# Minibinder variants against the putative ABC transporter ATP-binding protein YxlF

The target is the putative ABC transporter ATP-binding protein YxlF from Eubacteriales.

Target sequence: MSSEAILRFENISKNINRTEILKNINFEVERGEVVGIIGKNGSGKTTLLKLASGLSYPTKGEIYFFDKKLEPGFVGRLPQNIGVLIETPSFISNLSGFDNLYYLSKIRNIISKDDITEIIEKVGLDSNNKNPFKTYSLGMKQRLGIAQAIMENPDLILFDEPTNALDDTGVEIFANIISEYKQKGKSFILVSHNMDEIKLFCDKVYKIDNYTLKLQDKI

Starting binder sequence: MTKKEIIKALKVLKDEGKRKFDKYVKEWKEKEAKGDIEFNMRDLYGSVNDNEMRALIAVEELEAEL

All structures and binding changes described here are computed predictions, not measurements.

## Design 1: W28H

Trp28, in the binder's first helix, has no stable contact with the target. Replacing it with histidine is predicted to strengthen binding, and this design becomes the running best. His28 forms a hydrogen bond to Asn17 in a target loop. The smaller, more polar ring probably suits that amide better than the bulky indole does.

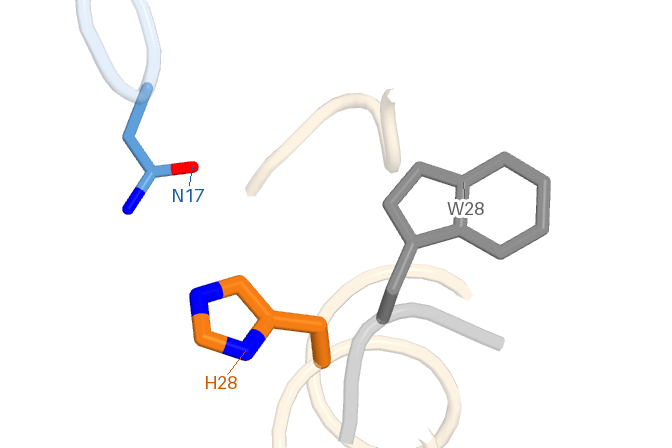
W28H beside target Asn17, with the old side chain in gray, the new one in orange and the target's residues in blue. Dashes in these pictures mark polar contacts in a single prediction; the text goes by what most predictions agree on, which may be fewer bonds.

## Design 2: N51L

Binder Asn51, in the third helix, hydrogen bonds to the target's Ser90 backbone and Gln148 while resting against its Leu104. Leucine here brings a large predicted loss and is not kept. Leu51 touches target Phe91, Leu104 and Gln148, and binder Leu13 loses contact with Phe91 and Leu104. Leucine is close to asparagine in size, so the likely problem is a hydrocarbon covering polar groups to which it cannot hydrogen bond.

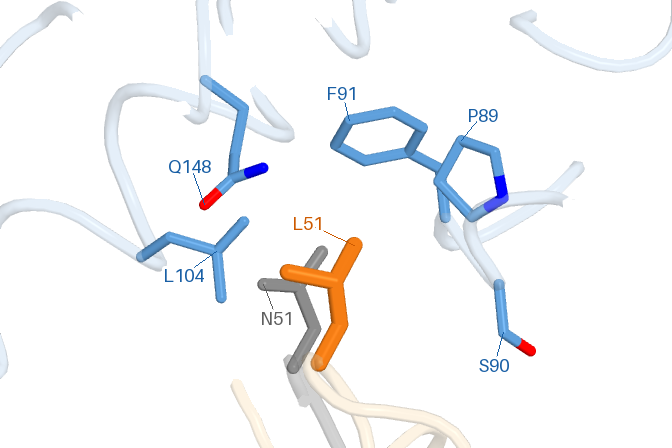
N51L among target Pro89, Ser90, Phe91, Leu104 and Gln148.

## Design 3: N51I

Isoleucine now replaces the same Asn51, the binder's link to target Ser90 and Gln148. The change is predicted to weaken binding greatly, so asparagine stays. Ile51 lies against target Pro89, Ser90, Phe91, Leu104 and Gln148, while binder Met53 parts from target Leu78. Broad nonpolar contact apparently cannot make up for the amide's hydrogen bonds.

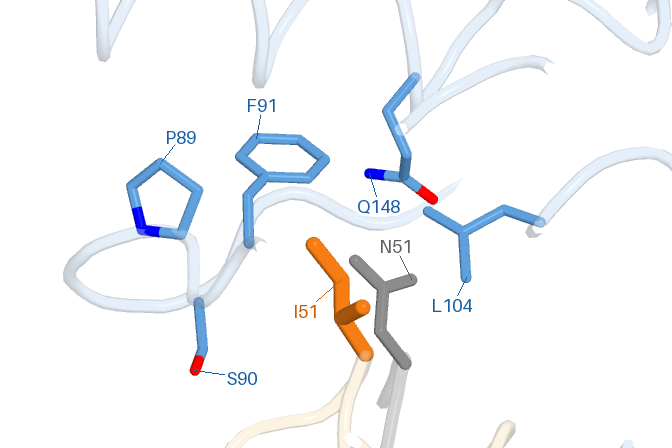
N51I among target Pro89, Ser90, Phe91, Leu104 and Gln148.

## Design 4: I57W/E61D

Further along the binder's third helix, Ile57 touches target Leu78 and Glu61 forms a salt bridge with target Arg77. With tryptophan and aspartate in their places, predicted binding is essentially unchanged, and neither is carried forward. Trp57 leans on Arg77, and Asp61 keeps the salt bridge. Binder Leu13 and Met53 lose contact with target Leu104 and Leu55, respectively. The pair seems to trade contacts while preserving the charge pairing.

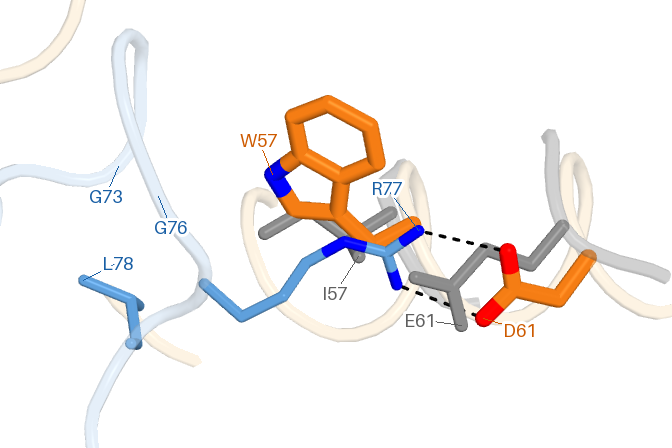
I57W/E61D with target Gly73, Gly76, Arg77 and Leu78.

## Design 5: R54K/E61H

In the running best, Arg54 and Glu61 of the third helix form salt bridges with target Glu152 and Arg77, respectively. Changing them to lysine and histidine is predicted to diminish binding, and the pair is dropped. Lys54 only grazes target Pro79, Ile107 and Gln148, and His61 hardly reaches target Gly76. Losing the salt bridges is a plausible cause, though the cost cannot be assigned to either change alone.

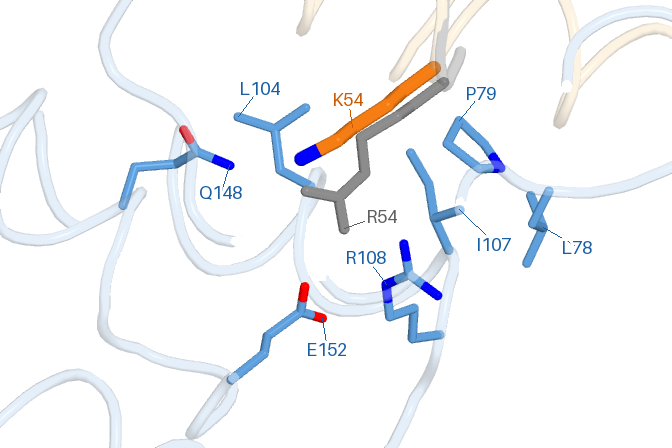
R54K with nearby target residues, including Pro79, Ile107, Gln148 and Glu152.

## Design 6: L56W

Binder Leu56, also in the third helix, makes no lasting target contact. The predicted effect of tryptophan here is positive, and L56W joins W28H in the running best. Trp56 meets Phe74 in a target loop, and neighboring binder Ile57 gains contact with target Phe74 and Arg77. The large aromatic ring probably reaches a surface that leucine cannot, outweighing the contacts that binder Tyr45 and Gly46 lose with target Leu55.

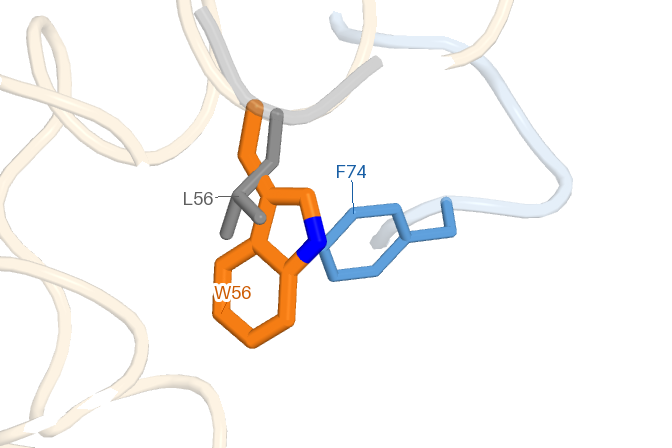
L56W beside target Phe74.

## Design 7: V12L

Val12, in the binder's first helix, sits against target Ile92. Lengthening it to leucine has a neutral predicted effect, so valine remains. Leu12 touches the same residue, which suggests that the extra carbon finds no useful new surface.

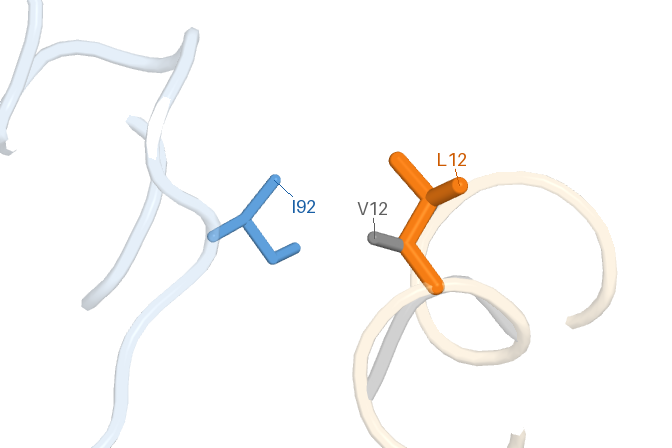
V12L beside target Ile92.

## Design 8: E38D

Glu38 lies in the loop between the binder's first two helices, alongside target Arg18. Shortening it to aspartate leaves predicted binding about level, and the running best stands. Asp38 forms a salt bridge with Arg18. A charge pair between loops may add little because water competes for both partners.

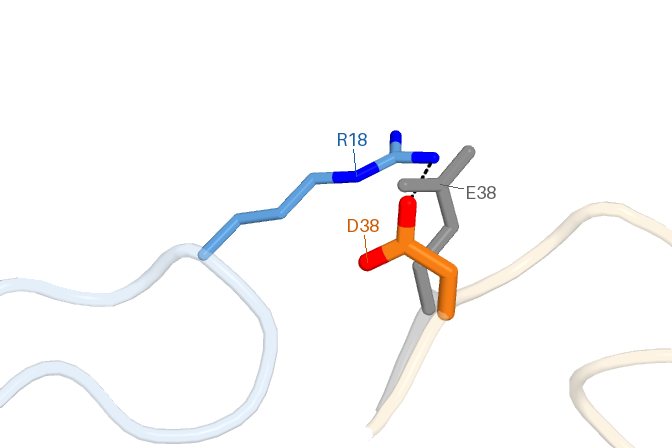
E38D beside target Arg18.

## Design 9: N51Y/E61D

Tyrosine replaces binder Asn51, which hydrogen bonds to target Ser90 and Gln148, and aspartate replaces Glu61, the partner of target Arg77. The predicted effect is strongly negative, and both changes are set aside.

Tyr51 touches target Ser90, Phe91 and Gln148 without the original hydrogen bonds. Binder Asn49 and Glu52 also lose theirs, to the target's Thr88 backbone and Ser90. Asp61 keeps its salt bridge, as in the neutral I57W/E61D design, so the likelier cause is the bulky tyrosine disturbing this polar network.

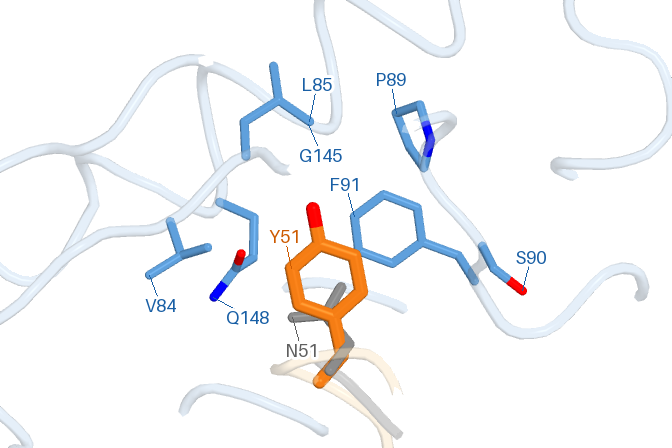
N51Y with surrounding target residues, including Ser90, Phe91 and Gln148.

## Design 10: E38Q/I57F

Binder Glu38, which contacts target Arg18, becomes glutamine, and Ile57, which contacts target Phe74, Arg77 and Leu78, becomes phenylalanine. No appreciable change in binding is predicted, and neither is adopted. Gln38 only brushes Arg18, and Phe57 settles against target Gly73 and Phe74. Binder Arg54 picks up contact with Leu78 and a hydrogen bond to the target's Pro79 backbone. The changes may each matter little, or they may offset one another.

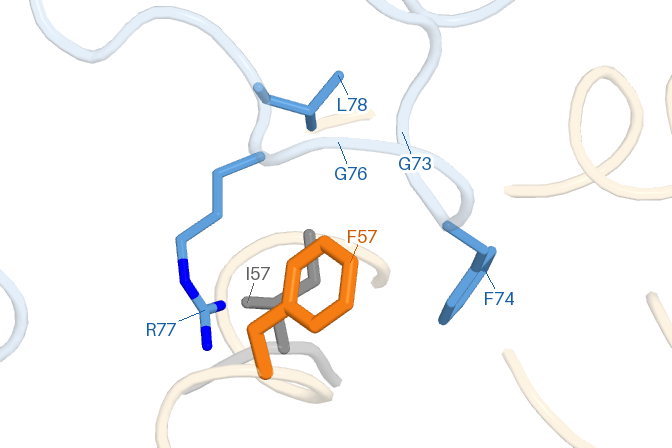
I57F with target Gly73, Phe74, Gly76, Arg77 and Leu78.

## Design 11: L13R

Leu13, in the binder's first helix, nestles against target Phe91, Ile92 and Leu104. Arginine at this position is predicted to diminish binding sharply, and leucine is retained. The variant cannot be placed reliably on the target, so its contacts are unknown. A reasonable inference is that this hydrophobic patch offers nothing to compensate for burying a charge.

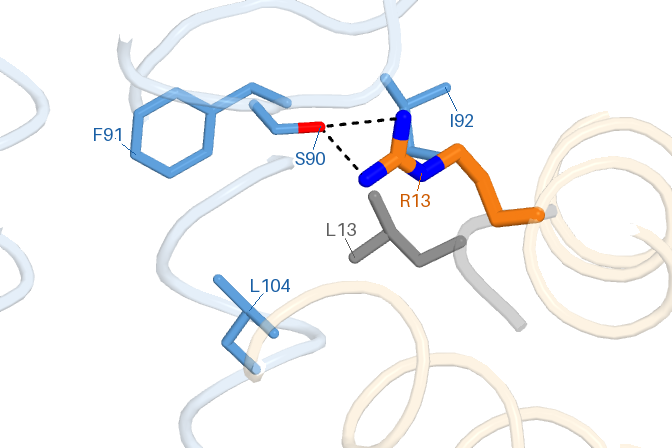
L13R with target Ser90, Phe91, Ile92 and Leu104.

## Design 12: N51Y

Tyrosine again replaces binder Asn51, next to target Ser90, Leu104 and Gln148, this time with Glu61 left in place. The result is a large predicted loss, and the running best is unchanged. The modelled complex is too uncertain to supply contacts, but the outcome shows that N51Y is enough for such a loss without E61D. Like leucine and isoleucine, tyrosine presumably cannot reproduce the hydrogen bonding of a compact amide.

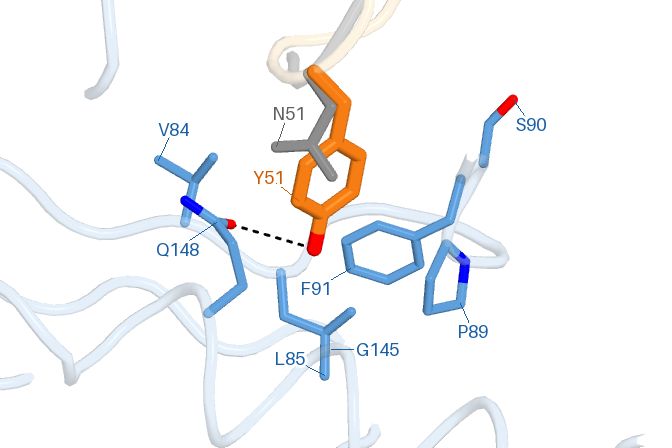
N51Y near target Val84, Pro89, Ser90, Phe91 and Gln148.

## Design 13: I6L/L44A

Ile6, in the binder's first helix, touches target Lys106, while Leu44, in the second, has no persistent target contact. Changing them to leucine and alanine is predicted to boost binding, and both enter the running best.

Leu6 keeps Lys106 and adds target Tyr103, while Ala44 stays off the interface. Binder Leu10 loses target Leu104, and binder Arg54 gains the Leu78 and Pro79 contacts also seen in the neutral E38Q/I57F design. Leucine's shape may fit the target helix better, or alanine may help indirectly through the binder's fold. Neither change is tested alone, so the gain belongs to the pair.

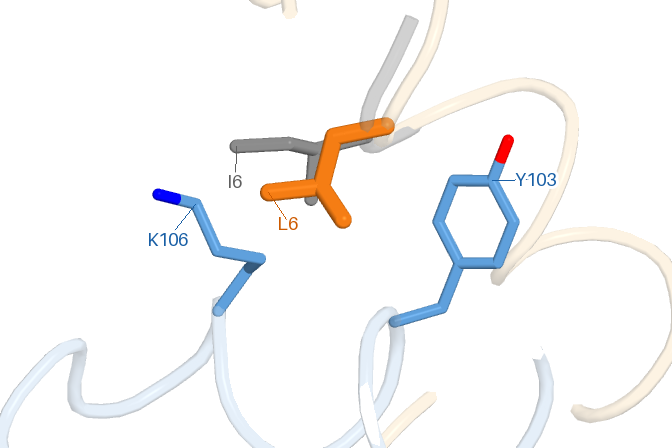
I6L beside target Tyr103 and Lys106.

## Design 14: E38V/G46S

In the running best, Glu38 now forms a salt bridge with target Arg18, and the backbone of Gly46, in the second helix, hydrogen bonds to target Lys50. Substituting valine and serine yields neither a predicted gain nor a loss, and the pair is not kept. Val38 still touches Arg18, and Ser46 preserves the backbone bond. This fits the idea that the charge at binder position 38 contributes little.

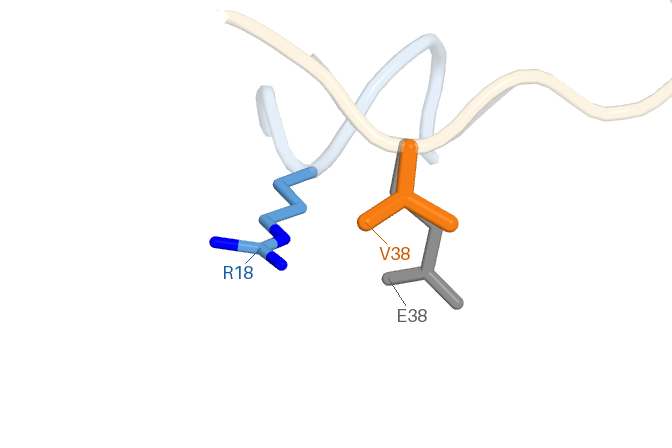
E38V beside target Arg18.

## Design 15: V12W

Binder Val12, resting on target Ile92, is enlarged to tryptophan. Predicted binding stays much the same, and valine is kept. Trp12 finds only Ile92, while binder Met1 and Leu6 lose contact with target Tyr102 and Tyr103, respectively. As with leucine, the added bulk seems to be accommodated without being useful.

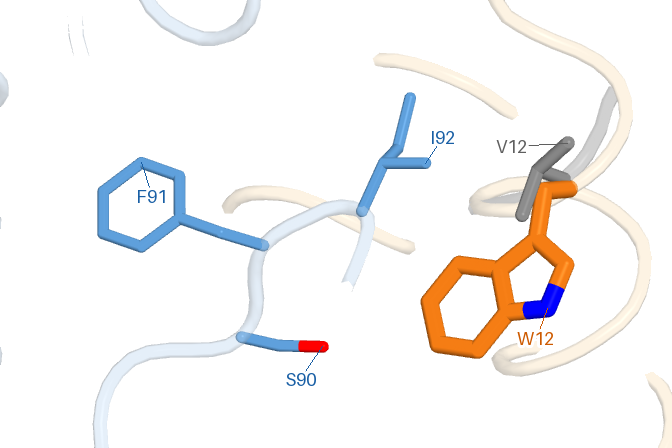
V12W with target Ser90, Phe91 and Ile92.

## The resulting binder: I6L/W28H/L44A/L56W

Design 13 is the best overall. It is predicted to bind far more strongly than the starting binder, and its interface is modelled with confidence.

Final sequence: MTKKELIKALKVLKDEGKRKFDKYVKEHKEKEAKGDIEFNMRDAYGSVNDNEMRAWIAVEELEAEL

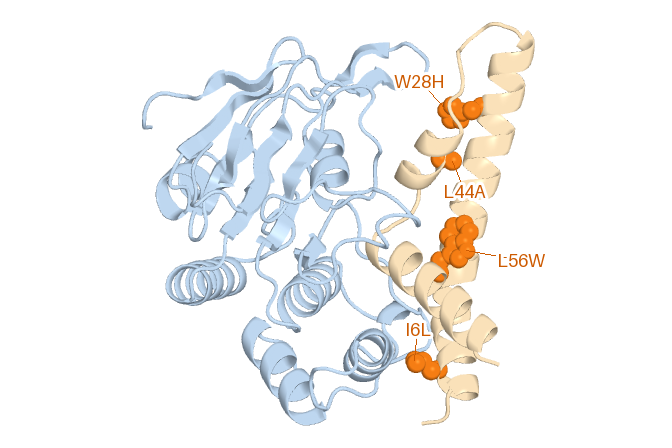
The whole final complex, with the target in pale blue, the binder in pale orange and the I6L/W28H/L44A/L56W side chains as orange spheres.

## What the predictions favor against YxlF

The predictions favor a compact polar residue at binder position 51, where asparagine hydrogen bonds to the target's Ser90 backbone and Gln148. Binder Asn49 and Glu52 extend this network along target Thr88 and Ser90. Beside it, the first helix supplies hydrophobic side chains: Leu13 meets target Phe91, Ile92 and Leu104, and Leu6, favored together with Ala44, meets target Tyr103 and Lys106.

The isolated gains come from positions that start without a stable contact. They favor a large aromatic at binder position 56, facing target Phe74, and a hydrogen-bonding side chain at 28, facing target Asn17. Arginine at 54 and an acid at 61, the latter paired with target Arg77, are best kept together, although their separate contributions are unresolved.

Binder positions 12, 38, 46 and 57 accept the changes tried, some only tested in pairs, with no predicted benefit. The changes to avoid are hydrophobic or bulky replacements for Asn51, a charged residue such as arginine in place of Leu13, and the R54K/E61H combination.